Side-chain requirements of a minibinder for an ArsR-type helix-turn-helix protein

The chosen site on this bacterial HTH arsR-type domain-containing protein posed a problem of mixed chemistry. A binder had to accommodate flexible, positively charged side chains, small hydrogen-bonding groups and a few hydrophobic residues, spread over helices, strands and loops. All structures here were modeled, and every effect on binding is a prediction, not a measurement.

Target sequence: MPEPKDVERCEYMHVHEAIVNQVNQNMPDEEVLYDLAELFKIFGDSTRIKILYVLFESEMCVCDIAQLLGMTQSAISHQLRSLKQSRLVKARREGKTVFYSLADGHVRTILDQGMEHVAELLPLHIL

Starting binder, 87 residues: GFEAAAAGLSPEKRRRYRRIFDRFLASFTSFYREARAAGDDDPELIILEFLLENRERLGPPAAHDDFVDAQVAGFLSEAEIIDALDQ

A model of the two together, with the target as the first chain:
Amino acid sequence: MPEPKDVERCEYMHVHEAIVNQVNQNMPDEEVLYDLAELFKIFGDSTRIKILYVLFESEMCVCDIAQLLGMTQSAISHQLRSLKQSRLVKARREGKTVFYSLADGHVRTILDQGMEHVAELLPLHIL
Amino acid sequence: GFEAAAAGLSPEKRRRYRRIFDRFLASFTSFYREARAAGDDDPELIILEFLLENRERLGPPAAHDDFVDAQVAGFLSEAEIIDALDQ
Repeated sequence: MPEPKDVERCEYMHVHEAIVNQVNQNMPDEEVLYDLAELFKIFGDSTRIKILYVLFESEMCVCDIAQLLGMTQSAISHQLRSLKQSRLVKARREGKTVFYSLADGHVRTILDQGMEHVAELLPLHIL
Repeated sequence: GFEAAAAGLSPEKRRRYRRIFDRFLASFTSFYREARAAGDDDPELIILEFLLENRERLGPPAAHDDFVDAQVAGFLSEAEIIDALDQ
């Protein structure tokens, strides 16, 4: 009589089917998860993060972003085009000057939470 | 268009600015269509972004208002043609 699993009823090295089934029912579509991963790849570039953080602080034109970051206007504009196509920034013109800003409050929240998380990982430094 | 915006320029400037305009015409067409497909509906904004992305390749003339005015006028006419064809 193989009684039971009374000998060792634990989670060691076996599938916990109840929670697996629960999680499986709540999983987003694979396409949604691919889109989310693609979004975070955009943030995973130091140049794009610098541009996004500049725009987190203030709306700016390409000339001023280029000056601030020590890059050419073409390089900044190219990055901004990519960010705009990814809907992370938006543009408006004022006469012949183009100003960029973060696309919406979601982008601000992602940057803000990412910065908060990174700050929690940094060690305290004694002066 | 380009010719009207360039009418007050010396013949030498008109030829130089026209040559640059012609050089970038094909790349502008692609850039403009991509921007329109992405939902941008301000042609002058798209043109200014194109000029900025190509700033270094445009060279010293791009620092001058008369150059920018001529290019914008020329590319606006092209944008109108592209929009009409893509309707």

The starting binder engaged the target mainly through its third helix. Its Leu45, Leu48 and Leu52 lay against the target's Val98 and nearby residues, while its acidic side chains paired with the target's Arg81, Lys84, Arg93 and Lys96. Each round applied a set of edits to the running best, initially this design.

Round 1. D40N/E53D was predicted to yield a much looser binder, with no reliable pose. The binder's loop residue Asp40 had formed a salt bridge with the target's Lys84, and its Glu53, on helix 3, had reached the target's Ser77, His78 and Arg81. Removing one charge and shortening the reach of another may both have contributed. The starting design was kept.

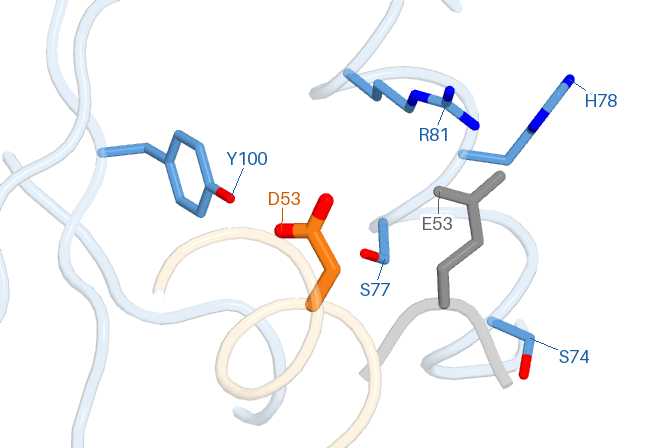
E53D near target Ser77, His78 and Arg81, with the variant laid onto the earlier pose (old side chain gray, new orange, target residues blue). These views use one predicted model apiece and draw its polar contacts as dashes; the text counts only contacts that most of the models share.

Round 2. Taken together, E44W/E53H appeared in the model to disfavor binding strongly, and the pair was dropped. On helix 3, Glu44 had rested against the target's Arg93, and Glu53 had paired with the target's Arg81. Both edits replaced an acid beside an arginine with a ring, but without a dependable pose their effects could not be traced.

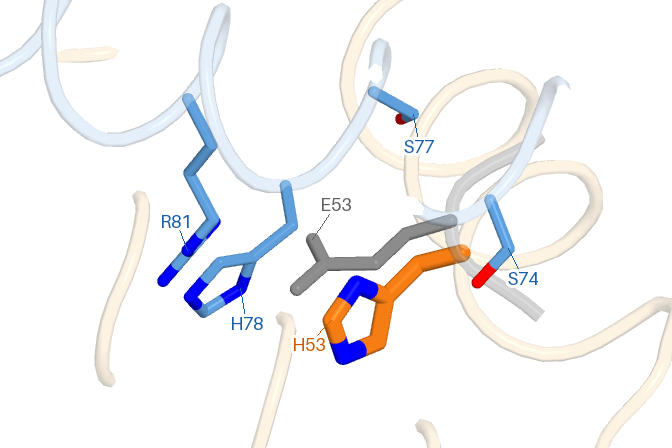
E53H beside target Ser74, Ser77, His78 and Arg81.

Round 3. For A35S/A38D, predicted binding went up, and the variant became the running best. Neither alanine on helix 2 had made steady contact. Ser35 now hydrogen-bonded to the target's Arg81, while Asp38 lay against the target's Gln85 and made a salt bridge and a backbone hydrogen bond with its Arg87. These additions plausibly outweighed the loss of the bridge from binder Glu53 to target Arg81.

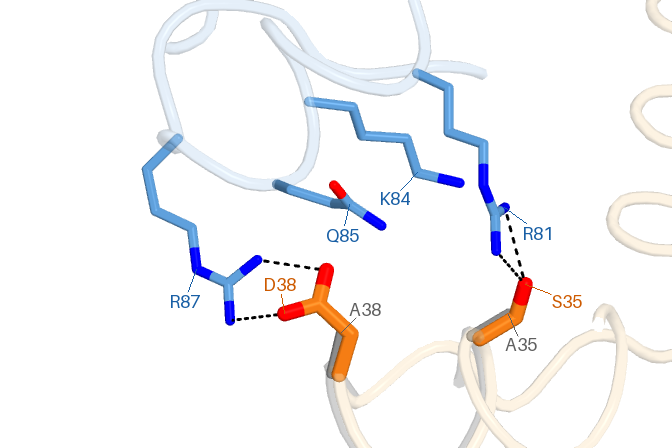
A35S and A38D with target Arg81, Lys84, Gln85 and Arg87.

Round 4. There was reason to expect that E53D/D69N made binding much weaker, so it was not retained. The shorter Asp53 kept a backbone hydrogen bond to the target's Ser77 but no longer reached its His78. On helix 4, neutral Asn69 only grazed the target's Lys96, formerly a salt-bridge partner. The binder's Asp38 also lost its bridge to target Arg87.

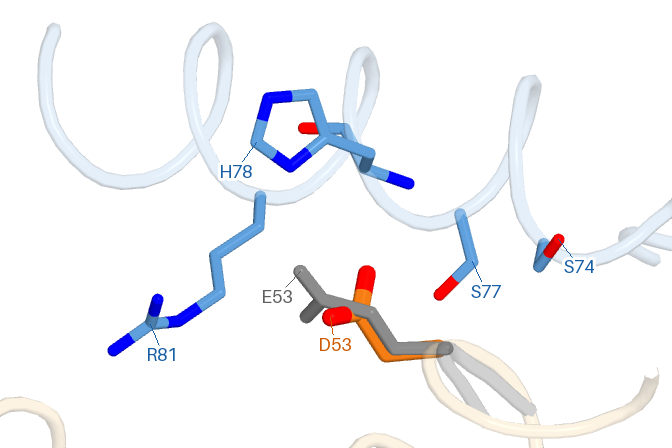
E53D with target Ser74, Ser77, His78 and Arg81.

Round 5. It seemed from the modeling that F31V/L45Y left affinity far lower, with the pose unresolved. Phe31, on helix 2, had covered the target's Arg81, and Leu45 had fitted against the target's Ala91, Arg93 and Val98. Valine may have been too short for the first role, or tyrosine too bulky for the second. Neither edit was kept.

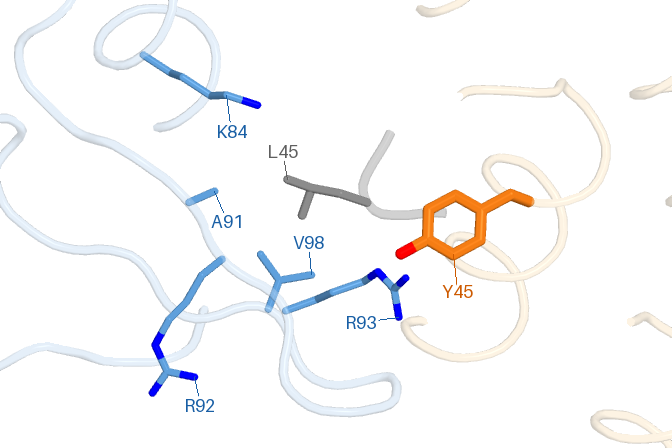
L45Y near target Ala91, Arg93 and Val98, with the variant laid onto the earlier pose.

Round 6. The computed effect of F31Q/D38Q was strongly negative, and the running best stood. Gln31 lost the phenyl ring's contact with the target's Arg81, and uncharged Gln38 merely brushed the target's Arg87. Hydrogen bonds from binder Ser35 and Glu56 also disappeared. Glutamine apparently replaced neither an aromatic face nor a negative charge.

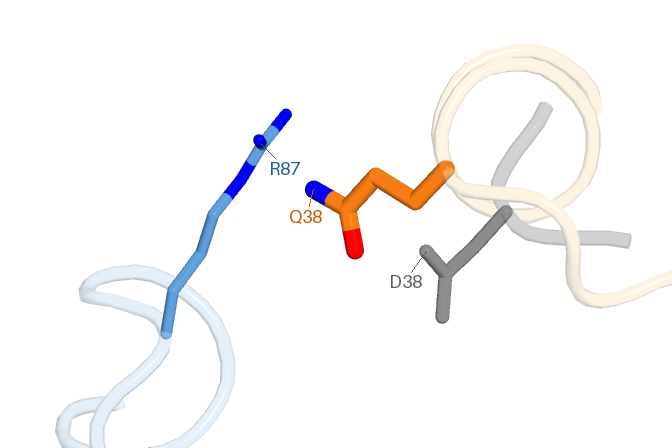
D38Q and target Arg87, with the old binder laid onto the new pose.

Round 7. S35E/E44W was predicted to give a far looser binder, without a settled pose, and was discarded. Ser35 had hydrogen-bonded to the target's Arg81, and Glu44 by now formed a salt bridge with the target's Arg93. Tryptophan could not supply that charge, although the longer side chain at position 35 might equally have been responsible.

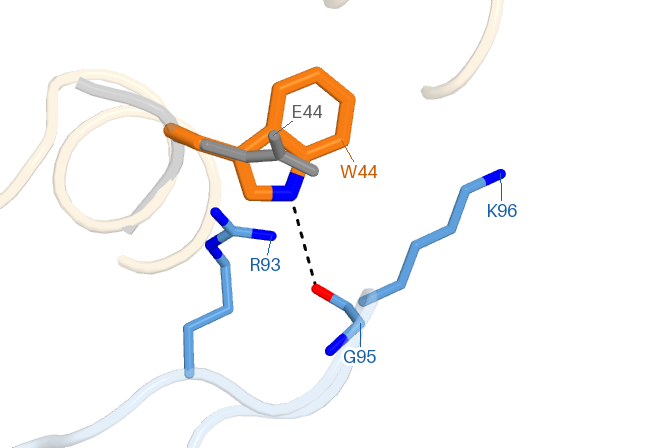
E44W beside target Arg93, Gly95 and Lys96.

Round 8. In the model, D38A/E49L appeared to disfavor binding heavily, and it was set aside. Ala38 gave up the interactions with the target's Arg87. On helix 3, Leu49 packed against the target's Val98 and Tyr100, replacing glutamate's salt bridge to target Lys84 and hydrogen bond to Tyr100. The added hydrophobic contact seemingly could not repay the polar losses at both positions.

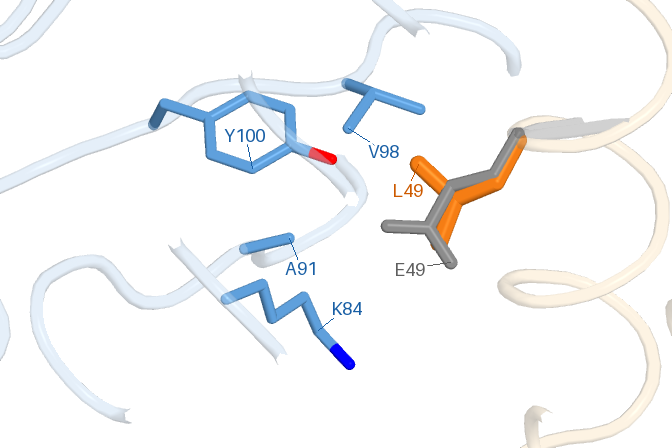
E49L among target Lys84, Ala91, Val98 and Tyr100.

Round 9. The call for F31L/L52F was that predicted binding fell sharply, leaving the running best unchanged. No trustworthy pose emerged. Leu52 had sat against the target's Val62 and Val98, where a rigid phenyl ring may have lacked room, while leucine at position 31 removed the aromatic face presented to the target's Arg81.

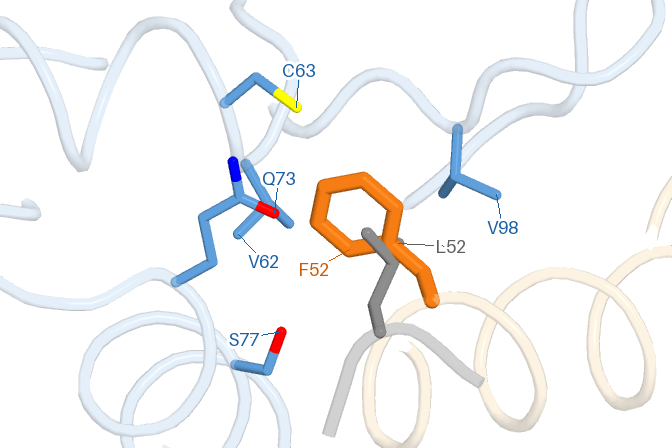
L52F near target Val62, Gln73, Ser77 and Val98.

Round 10. D38M/E56H/V68Q was expected to make binding much weaker and was not adopted. Met38 lay against the target's Lys84 and Gln85 but lost its Arg87. On helix 3, His56 kept one hydrogen bond to the target's Ser74, losing the bond to that residue's backbone and the contact with target Thr72. Gln68, on helix 4, shed an already marginal contact, and binder Asp69 lost its bridge to target Lys96. Two new backbone hydrogen bonds elsewhere apparently did not compensate.

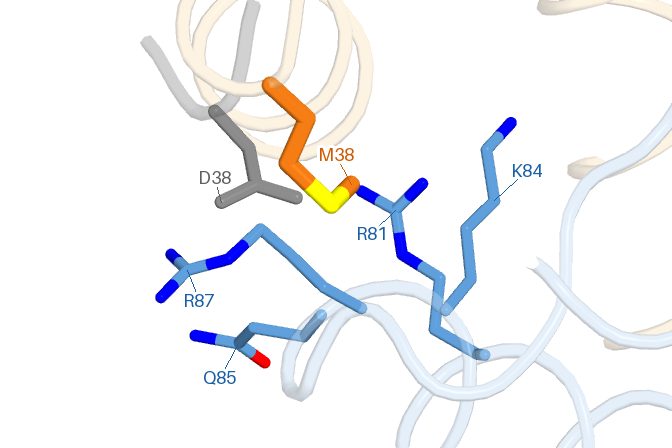
D38M with target Arg81, Lys84, Gln85 and Arg87.

Round 11. S35A/H64D seemed to leave predicted affinity lower, and was not kept. Ala35 lacked the hydroxyl that had bonded to the target's Arg81. Loop position 64 made no steady contact before or after, although binder Asp65 gained a salt bridge to target Lys96. The missing hydrogen bond was the most visible explanation, though an indirect effect of Asp64 remained possible.

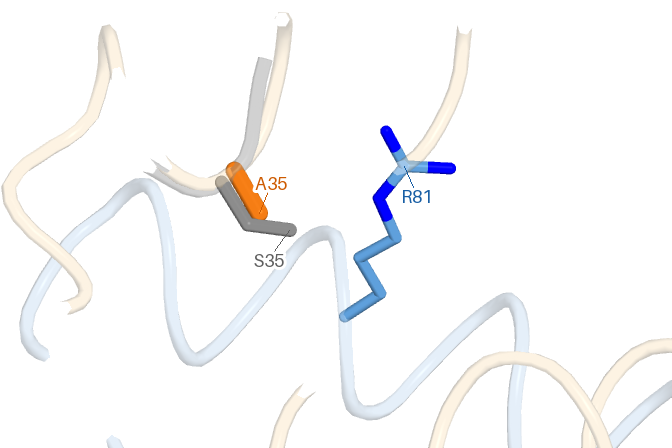
S35A beside target Arg81.

Round 12. The modeled effect of S35D/V72T was severely negative, with no credible pose, and the running best remained. The binder's Ser35 had bonded to the target's Arg81, and its Val72, on helix 4, had leaned on the target's Lys96. Aspartate might seem suited to arginine, and threonine resembles valine in shape, so these contacts did not readily explain the result.

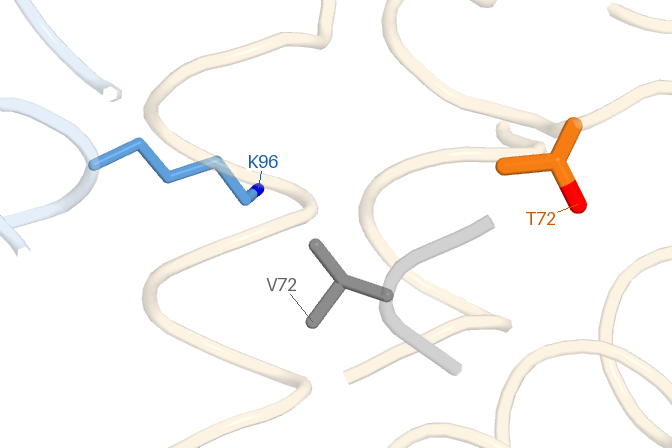
V72T beside target Lys96, with the variant laid onto the earlier pose.

Round 13. L52Q/R55H was predicted to yield a tighter binder and became the running best. Gln52 stayed against the target's Val62 and exchanged contact with its Val98 for a hydrogen bond to its Tyr100. Further along helix 3, His55 preserved arginine's packing on target Gln73 and added a backbone hydrogen bond to target Ser74. Binder Glu56 also gained a bond to the Gln73 backbone. A closer polar fit was a plausible cause, with neither edit isolated.

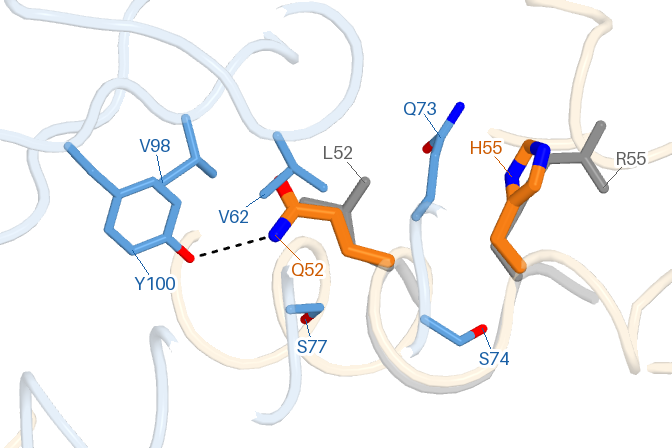
L52Q and R55H with target Val62, Gln73, Ser74, Val98 and Tyr100.

Round 14. Q52I/E56A appeared to disfavor modeled binding greatly, gave no dependable pose and was dropped. Isoleucine could not reproduce the hydrogen bond from Gln52 to the target's Tyr100. Alanine removed the carboxylate of Glu56, which had bonded to the target's Ser74 and the backbone of Gln73 and Ser74, and had probably anchored this end of helix 3.

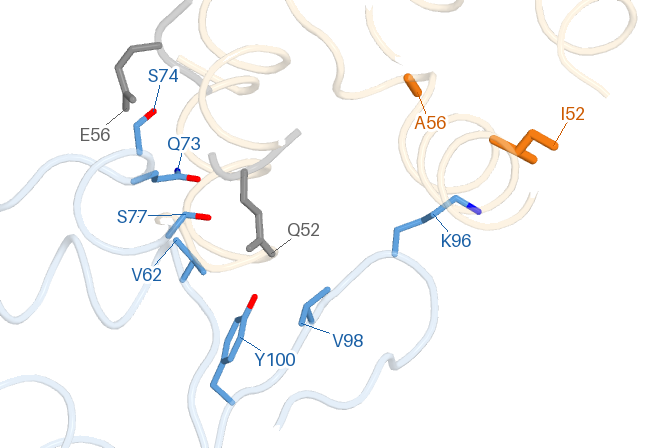
Q52I and E56A near target Val62, Gln73, Ser74 and Tyr100, with the variant laid onto the earlier pose.

Round 15. With Q52A/E53Y/S77D, predicted binding rose, and all three edits were carried forward. Ala52 still touched the target's Val62, so the lost bond to its Tyr100 was evidently dispensable here. Tyr53 packed against the target's Ser77, His78 and Arg81, with backbone hydrogen bonds to target Ser74, Ser77 and His78. The binder's own position 77, on helix 4, made no steady contact in either form. The ring's broad coverage was a likely contributor, perhaps helped by the smaller neighbor at position 52.

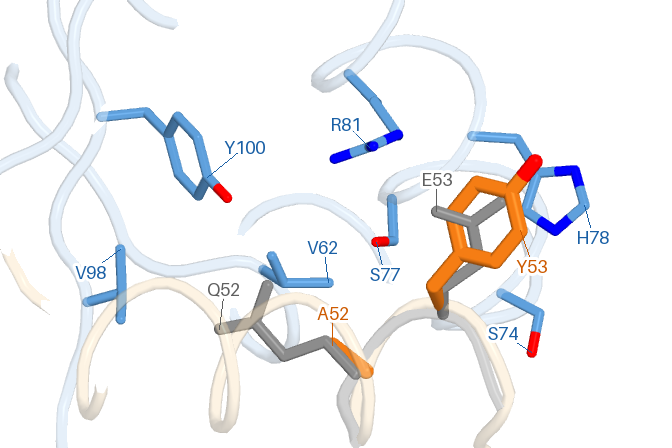
Q52A and E53Y with target Val62, Ser77, His78, Arg81 and Tyr100.

Round 16. There was reason to expect much weaker binding from D40E/E44S/L48V, which was not retained. Glu40 preserved the bridge to the target's Lys84, but Ser44 forfeited bridges to the target's Arg93 and Lys96. The shorter Val48 kept target Lys96 and Val98, trading Arg93 for Thr97. Binder Asp38 and Ala52 also lost contacts, suggesting that the lost charge or altered packing disturbed the wider interface.

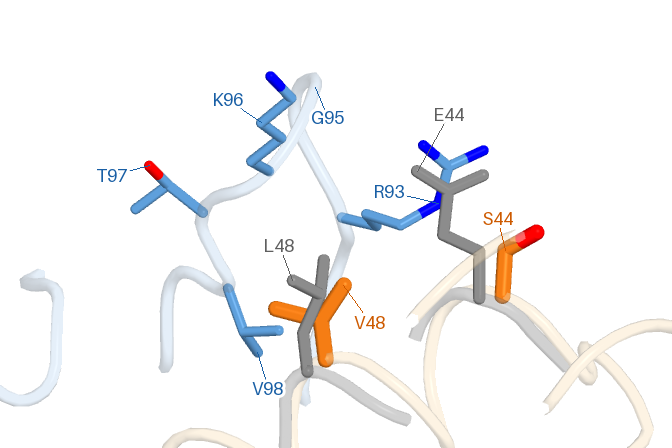
E44S and L48V with target Arg93, Lys96, Thr97 and Val98.

Round 17. Y53L/E56L seemed to leave computed affinity far lower, with no reliable pose, and was discarded. Leucine offered neither the flat ring that Tyr53 had laid against the target's His78 and Arg81 nor the carboxylate with which Glu56 had bonded to the target's Ser74. Either loss could have mattered.

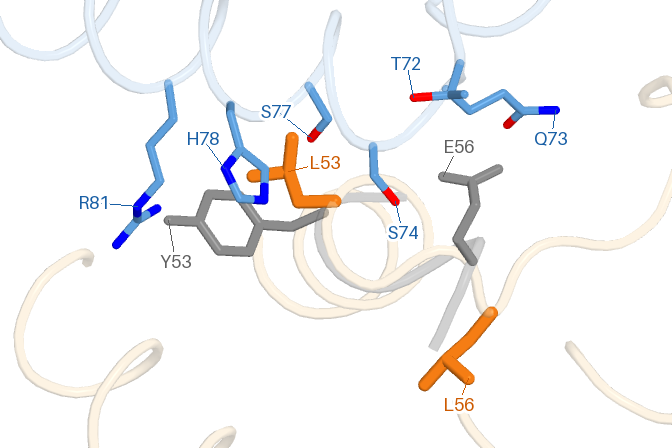
Y53L and E56L near target Ser74, His78 and Arg81, with the variant laid onto the earlier pose.

The best design overall came from round 15 and differed from the start by A35S/A38D/L52A/E53Y/R55H/S77D. It was predicted to bind far better than the starting design, with a confidently modeled interface.

Final binder: GFEAAAAGLSPEKRRRYRRIFDRFLASFTSFYRESRADGDDDPELIILEFLAYNHERLGPPAAHDDFVDAQVAGFLDEAEIIDALDQ

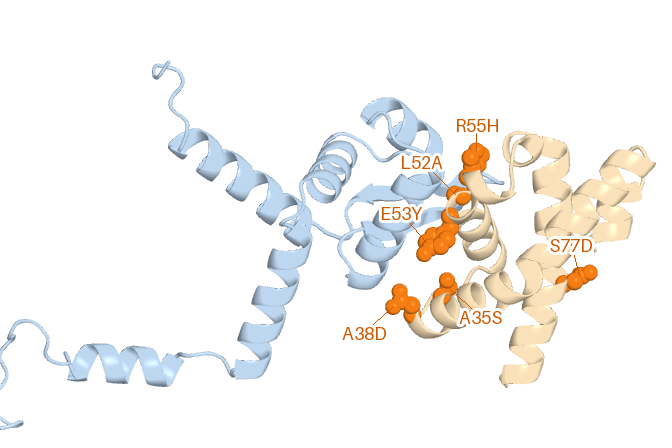
The final complex, with the target pale blue, the binder pale orange and side chains differing from the start as orange spheres.

Because edits always came in groups, the preferences of single positions remained inferences. The predictions favored binder acids matched to the target's basic residues: Glu34 to Arg81, Asp38 to Arg87, Asp40 and Glu49 to Lys84, Asp42 and Glu44 to Arg93, and Glu44 and Asp69 to Lys96. They also favored aliphatic packing by binder Leu45 and Leu48 around target Val98, and by binder Val72 on target Lys96.

Around the target's Arg81, the preferred binder residues were aromatic Phe31 and Tyr53 and the small hydroxyl of Ser35. Binder His55 and Glu56 suited the polar patch at target Gln73 and Ser74, while position 52 accepted alanine or glutamine against target Val62. The predictions argued against neutralizing the paired acids, shortening position 53 to aspartate, replacing Phe31, Ser35 or Glu56, and placing large rings at positions 44, 45 or 52.